# Side-chain swaps in a minibinder against a DUF2283 domain-containing protein

The target was a DUF2283 domain-containing protein from Methanomassiliicoccales.

Target sequence: MDIVEGIVKKRLEALRSRGDGSSYEDDHMETECGTRGLIRITDRQGEVVGLEFIEPEDLWFDPDAVEEYAETLEDGISVTVIVPDEERLRAEATLREEVGREVKVLSYSEIGKLS

Starting minibinder sequence: QFRNFRRQFRRQRRLNKLERKLRRSGNKLKFAQFRLEIKIKRFYRLASSDDPDDDELEEAIEEIVDAIRKFIRKRREFREVAAEIRRARQ

Computed backbone of the complex, before any changes:
Amino acid sequence: MDIVEGIVKKRLEALRSRGDGSSYEDDHMETECGTRGLIRITDRQGEVVGLEFIEPEDLWFDPDAVEEYAETLEDGISVTVIVPDEERLRAEATLREEVGREVKVLSYSEIGKLS
Amino acid sequence: QFRNFRRQFRRQRRLNKLERKLRRSGNKLKFAQFRLEIKIKRFYRLASSDDPDDDELEEAIEEIVDAIRKFIRKRREFREVAAEIRRARQ
């Protein structure tokens, strides 16, 4: 199991602990730079309301990833991008500029935070 | 017979580049499929509601059509790279 898969499992545990009736589905995408994690958040009414992207080192900077974050926000779906701790501040500044101020950025150590 | 090391090296470099391109195009295709699934589910929810709004339904249909077109473009891109790899391996 690579580190991203472990972060996805821990994030799912945190999200599911809310007990708010939402459902969470995970998936992954293999890339040349590592595995990307994805969590789909569906509310009680069955509407997809959020996507969480768990990124390996540097991959949040890839233009394809940035386009996916932007397309998701354009669809009216919230975006959280989860990155390694050492990249957290840079990723937040960059993605808020390139994608939009609505994007949320968390580090791997912050995945227990639900707000 | 002489060993064509330089020719084999350039061929392997090209194959490595093409394989990275295939992975990239495959990820784009997977995400396009994922978005299409989300759009279809949204339409189904709207259509199944107690009082469906015709304008909202029509908008959701347009989003599905756009997502299908994007999926088809990504699938074509993926297939083109796969064909390049097959030719390079011959």
């Amino acid at each position: 199991m690579d580190i991203v898969e472990g972060i996805v499992k821990k994030r799912l545990e945190a999200l599911r602990s809310r007990g708010d009736g939402s459902s969470y589905e995970d998936d992954h995408m293999e890339t040349e730079c590592g595995t990307r994690g994805l969590i789909r958040i569906t509310d009680r009414q069955g509407e997809v309301v959020g996507l969480e992207f768990i990124e390996p080192e540097d991959l949040w900077f890839d233009p394809d990833a940035v386009e996916e974050y932007a397309e998701t926000l354009e669809d009216g779906i919230s975006v959280t991008v989860i990155v390694p701790d050492e990249e957290r501040l840079r990723a937040e500044a960059t993605l808020r500029e390139e994608v939009g101020r609505e994007v949320k950025v968390l580090s791997y150590s912050e995945i227990g935070k639900l707000s | 017979q002489f060993r064509n090391f330089r020719r084999q090296f350039r061929r392997q470099r090209r194959l490595n580049k093409l394989e990275r391109k295939l992975r990239r195009s495959g990820n784009k295709l997977k995400f396009a499929q994922f978005r299409l699934e989300i759009k279809i589910k949204r339409f189904y929810r709207l259509a199944s509601s107690d009082d469906p709004d015709d304008d909202e339904l029509e908008e959701a249909i347009e989003e599905i059509v756009d997502a299908i077109r994007k999926f088809i473009r990504k699938r074509r891109e993926f297939r083109e790279v796969a064909a390049e790899i097959r030719r390079a391996r011959q």

All structures and outcomes described here were predicted by a model, and none was measured in an experiment.

## K41F

The first candidate carried K41F, in the binder's first helix, and was far more likely to bind than the starting design, by the model. Lys41 had placed its positive charge near the target's Arg40, whereas phenylalanine rested against target loop residues Gly46 and Glu47. Relief of repulsion and added packing probably both contributed. Elsewhere, binder Arg42 gained a hydrogen bond to the backbone of target Asp75, while contacts with target Met29 and Leu38 loosened. This became the best design so far.

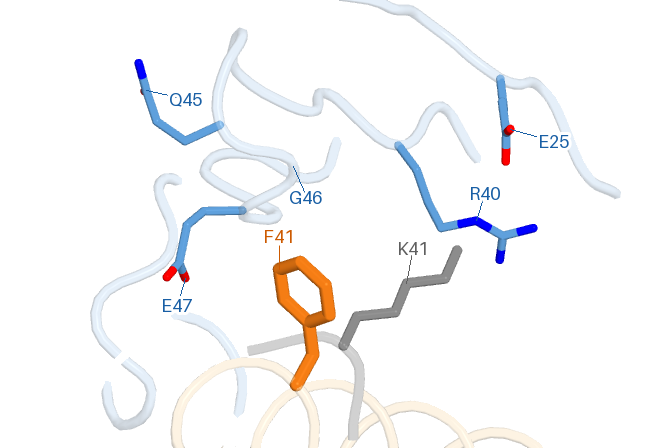
K41F near target Arg40, Gly46 and Glu47, with the old side chain in gray, the new one in orange and target residues in blue. Here and below, any dashes link polar atoms that lie close in one sampled model; a bond that most other predictions lack is treated as absent in the text.

## K28R, R42A and K70M

Combining K28R and R42A in the first helix with K70M in the second was predicted to be very harmful. Binder Lys28 had formed a salt bridge with target Asp64, Arg42 had engaged target Glu47 and Asp75, and Lys70 had only grazed target Glu71. The model could not place the candidate reliably. Losing Arg42 was a plausible cause, although the swaps were not separated.

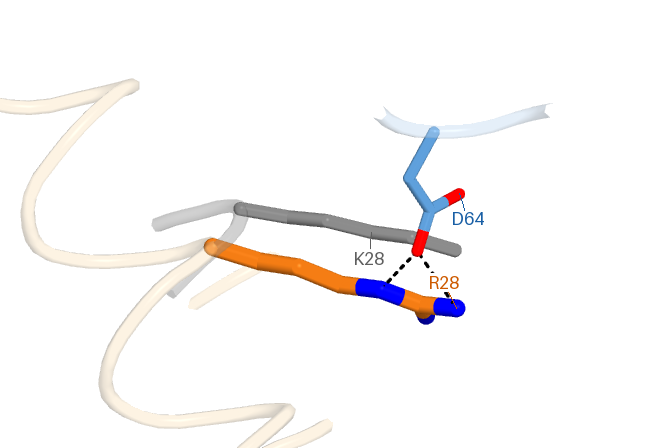
K28R beside target Asp64.

## R35E

With R35E in the first helix, the binder was much less likely to bind, by the model. Arg35 had formed salt bridges with Glu71 and Asp75 on a target helix. No dependable pose emerged for the candidate, but a carboxylate facing these acidic residues would be expected to turn attraction into repulsion.

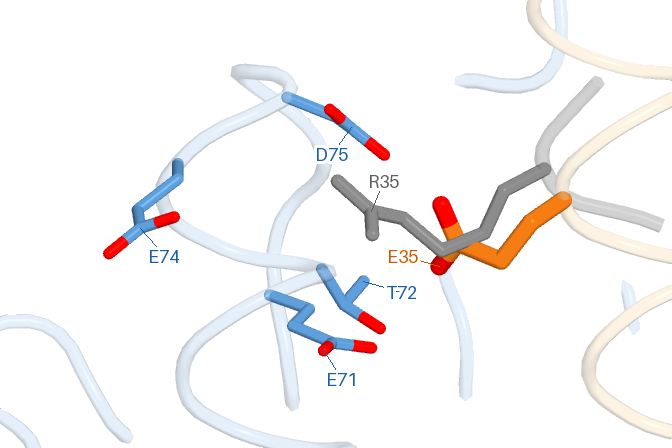
R35E with target Glu71, Thr72, Glu74 and Asp75.

## I38Y

The swap I38Y, a turn further along the helix, was predicted to be strongly harmful. Ile38 had nestled against the target's Val48 and Ile77, a pair of aliphatic loop residues. The candidate's placement was uncertain, so the cause could only be inferred: tyrosine may have been too large or too polar for this hydrophobic patch.

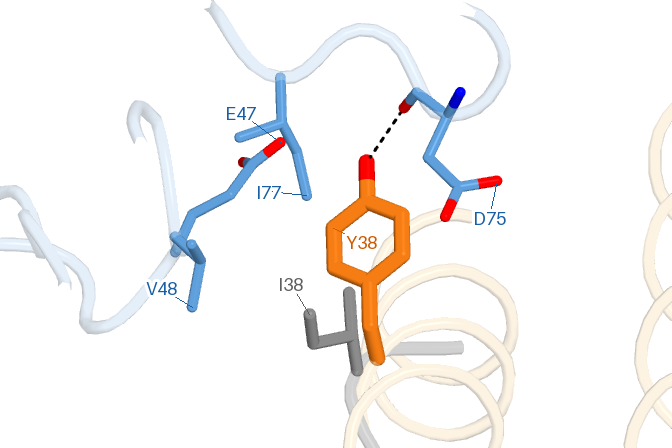
I38Y among target Glu47, Val48, Asp75 and Ile77.

## F31L

Introducing F31L into the first helix left the binder far less likely to bind, by the model. The ring of Phe31 had lain against target strand residues Leu51 and Phe53 and helix residue Glu68. Leucine preserved hydrophobicity, yet the model found no convincing arrangement for the complex. The site therefore seemed to require the size or flat shape of an aromatic ring.

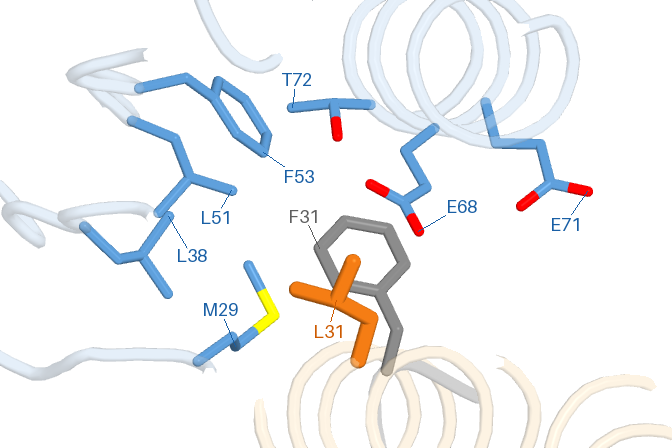
F31L with target residues including Leu51, Phe53 and Glu68.

## F41E

The next candidate, F41E, was predicted to be harmful. Glutamate formed a salt bridge with target Arg40 but gave up the ring's contact with Gly46 and Glu47. Other contacts shifted in both directions, with binder Lys30 losing its salt bridge to target Asp27 and binder Phe34 regaining target Leu38. Since phenylalanine outperformed residues of either charge, covering the loop appeared to matter more than pairing with Arg40. Phe41 was retained.

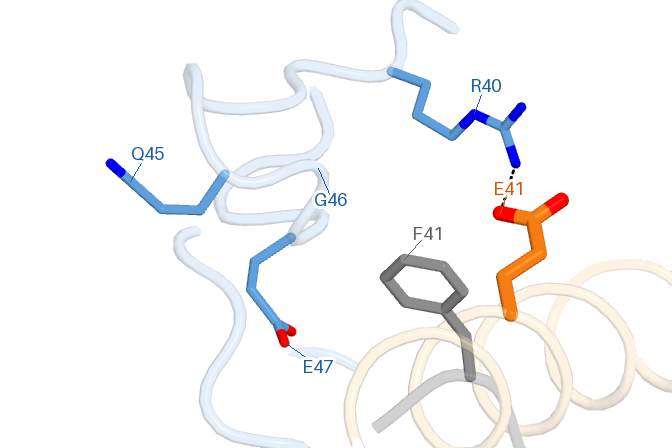
F41E with target Arg40, Gln45, Gly46 and Glu47.

## N27L, F31R and R45K

Together, the first-helix swaps N27L, F31R and R45K were predicted to be severely harmful, and the pose became unreliable. Binder Asn27 had touched target Met29 and hydrogen-bonded to the backbone of Glu30, a bond that leucine's side chain cannot make. Binder Arg45 had engaged target Gln45 and Glu47. Removal of the Phe31 ring might have been sufficient, given the F31L result, but no swap could be singled out.

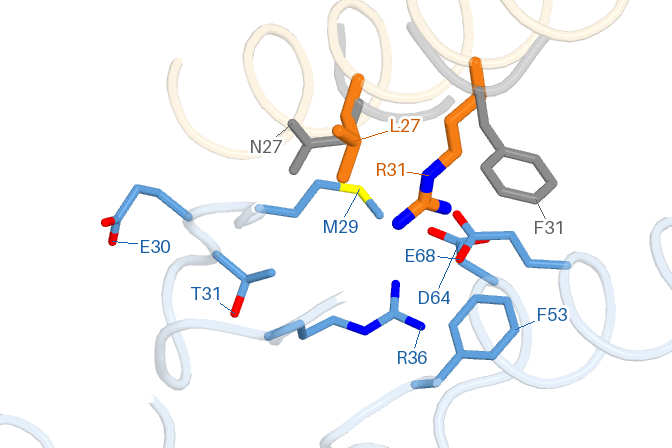
F31R and N27L, laid onto the earlier design's pose, with target residues including Met29, Glu30, Phe53 and Glu68.

## R23L

A candidate with R23L, earlier in the first helix, was more likely to bind, by the model. Arg23 had leaned on target Thr31 without forming a salt bridge. Leucine kept that contact and also reached Glu30 on the same target strand. A compact nonpolar side chain may have fitted this surface better than a long, flexible one. The candidate became the best design so far.

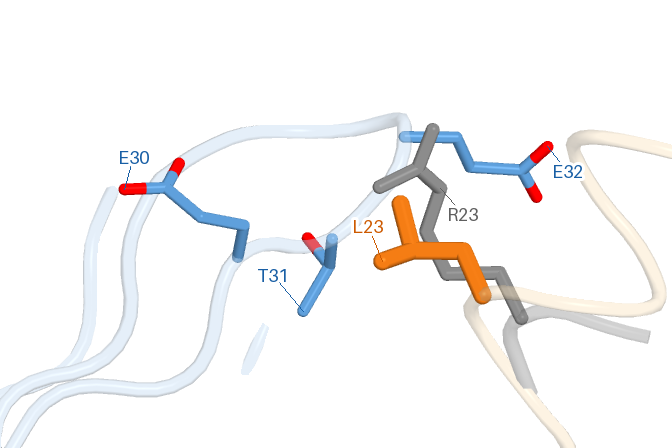
R23L beside target Glu30, Thr31 and Glu32.

## K28R, F34L and L46A

The combination of K28R, F34L and L46A, all in the first helix, was predicted to be helpful and was carried forward. Binder Arg28 preserved the salt bridge with target Asp64, and Leu34 lay against target Arg40 and Leu51 as phenylalanine had. Position 46 made no lasting target contact before or after. The contacts thus did not explain the gain, and no single swap could be credited. Arginine was evidently acceptable at position 28 here, which cast suspicion on R42A or K70M in the earlier combination.

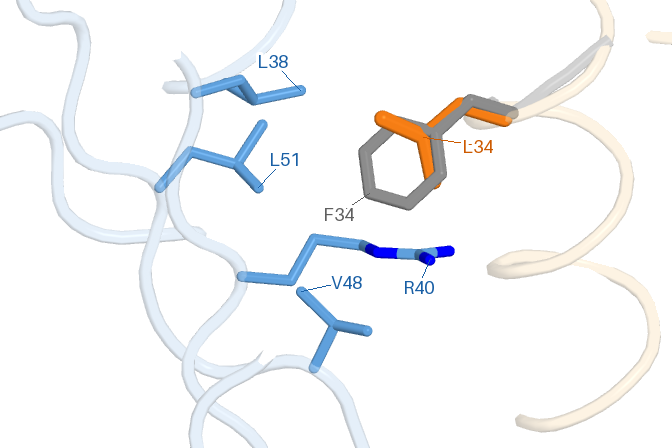
F34L with target Leu38, Arg40, Val48 and Leu51.

## K74E

In the second helix, K74E was predicted to be harmful. Neither lysine nor glutamate held a steady contact with the target. Elsewhere, binder Arg45 lost its salt bridge with target Glu47, while binder Lys30 gained contact with target Met29. Reduced long-range attraction to the acidic target was a possible explanation, but no direct interaction accounted for the result.

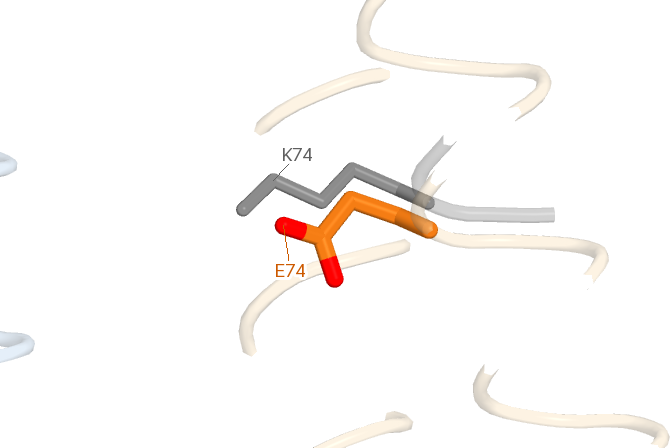
K74E, with no target residue close enough to be drawn.

## P52A

The loop swap P52A was predicted to be harmless but brought no gain. Neither residue engaged the target persistently, and any flexibility added by removing proline seemed to matter little. The best design so far was unchanged.

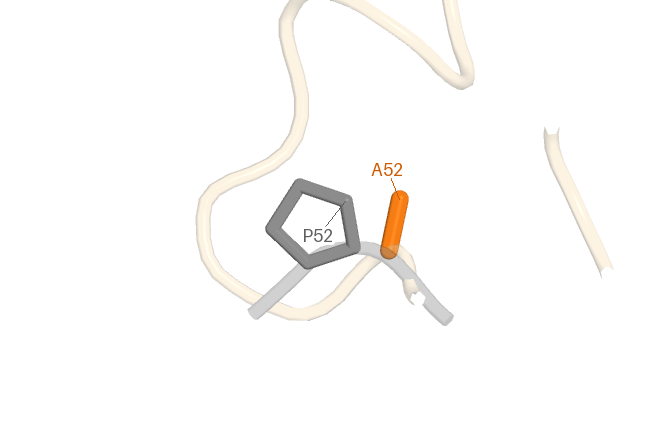
P52A, with no target residue near enough to show.

## F43Y, D53S and I61L

A candidate with F43Y in the first helix, D53S in the loop and I61L in the second helix was about as likely to bind as the best design so far, by the model. These positions made no sustained target contact before or after, consistent with the neutral result. The swaps were not retained.

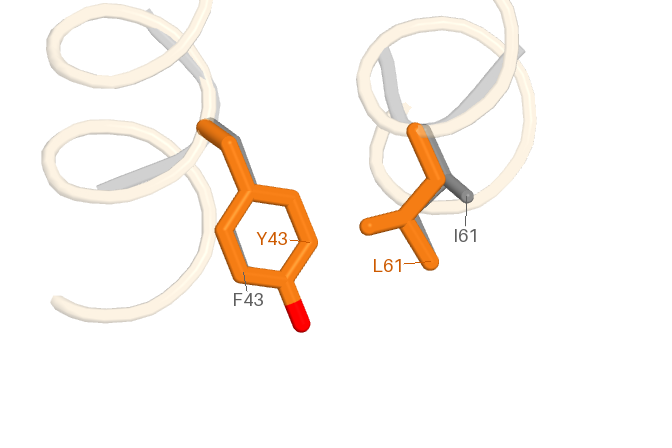
F43Y and I61L, with no target residue within drawing range.

## K39N

Back in the first helix, K39N made the binder less likely to bind, by the model. Lys39 had formed a salt bridge with target Asp75, which the shorter, uncharged asparagine scarcely reached. Although binder Arg35 also paired with Asp75 in the best design so far, the lysine's charge and length apparently made a contribution of their own.

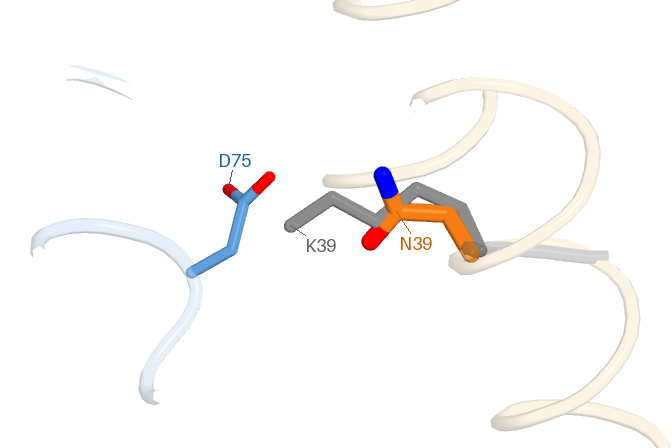
K39N beside target Asp75.

## R28W

The first-helix swap R28W was predicted to be highly harmful. Tryptophan spread across the target's Arg36, Asp62, Asp64, Ala65 and Glu68 and hydrogen-bonded to Asp64, but the salt bridge was gone. Binder Asn27 also exchanged its hydrogen bond to the backbone of target Glu30 for one to Arg36. Broader contact seemingly could not replace a positive charge in this acidic region, and the bulky ring may have disturbed its neighbour.

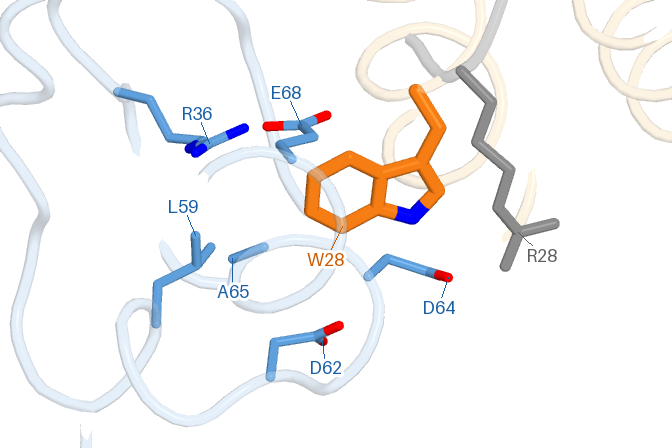
R28W with target residues including Arg36, Asp62, Asp64 and Glu68.

## R20A

Shortening a first-helix side chain with R20A was predicted to be harmless. Alanine still touched target Glu32 but lost arginine's salt bridge to it. That ion pair, at one end of the interface, may have contributed little because it was exposed to solvent. With no gain from the swap, Arg20 remained.

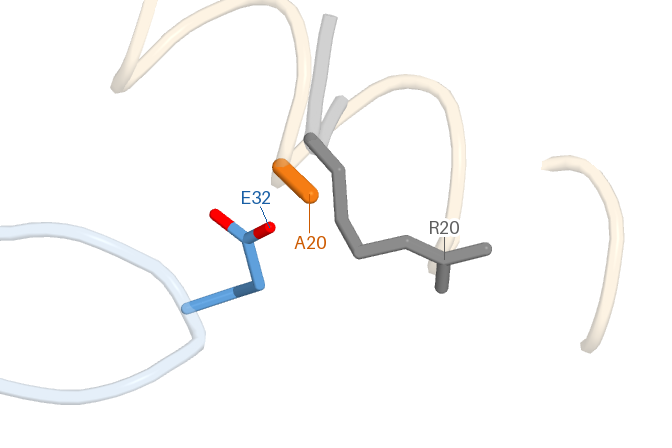
R20A beside target Glu32.

## F31K

With F31K in the first helix, the candidate was much less likely to bind, by the model. Lysine formed a salt bridge with target Glu67 and stayed against Glu68, but abandoned Leu51 and Phe53. Binder Arg35 also traded its salt bridge with target Glu71 for a backbone hydrogen bond. As with leucine, the likeliest explanation was the loss of the ring from a hydrophobic site, for which a new ion pair did not compensate.

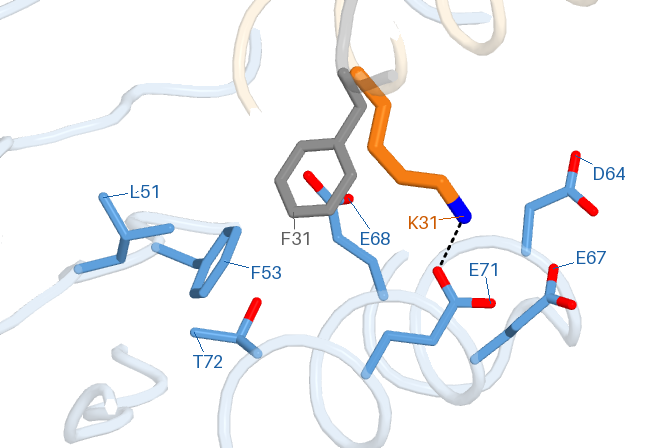
F31K with target residues including Leu51, Phe53, Glu67 and Glu68.

## The resulting design

The best design overall carried R23L, K28R, F34L, K41F and L46A. By the model, it was far more likely to bind than the starting design, and its interface was predicted with confidence.

Final sequence: QFRNFRRQFRRQRRLNKLERKLLRSGNRLKFAQLRLEIKIFRFYRAASSDDPDDDELEEAIEEIVDAIRKFIRKRREFREVAAEIRRARQ

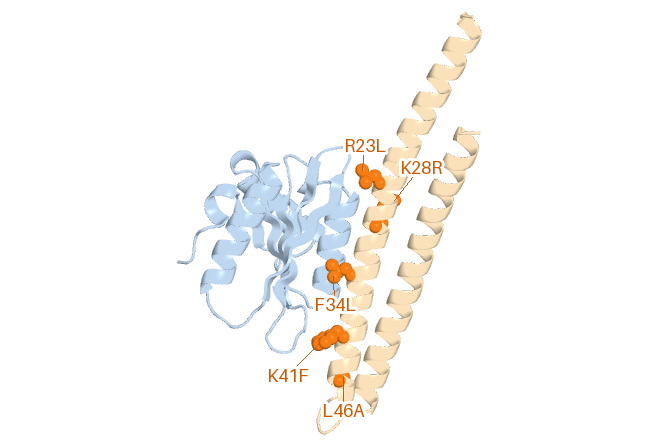
The whole final complex, with the target in pale blue, the binder in pale orange and side chains that differ from the start as orange spheres.

## What the predictions favored

The predictions favored an interface carried by the binder's first helix, with nonpolar side chains matched to their sites. Binder Phe31 suited target Leu51 and Phe53, compact Ile38 suited Val48 and Ile77, Phe41 covered the Gln45–Glu47 loop, and Leu23 lay along Glu30 and Thr31. Position 34 accommodated leucine as well as phenylalanine.

Around these, the model preferred positive side chains facing the target's acidic residues: arginine or lysine at binder position 28 for Asp64, Arg35 for Glu71 and Asp75, and Lys39 for Asp75. Binder Asn27, Lys30, Arg42 and Arg45 also made polar contacts, though none was tested alone, while the charge of Arg20 appeared dispensable.

The changes to avoid, on these predictions, were losing the ring at binder position 31, introducing tyrosine at 38 or tryptophan at 28, placing either charge at 41, and removing or reversing the positive charge at 35, 39 or the more distant 74. Extra contact or a new salt bridge did not help when it displaced the chemistry that a site already favored.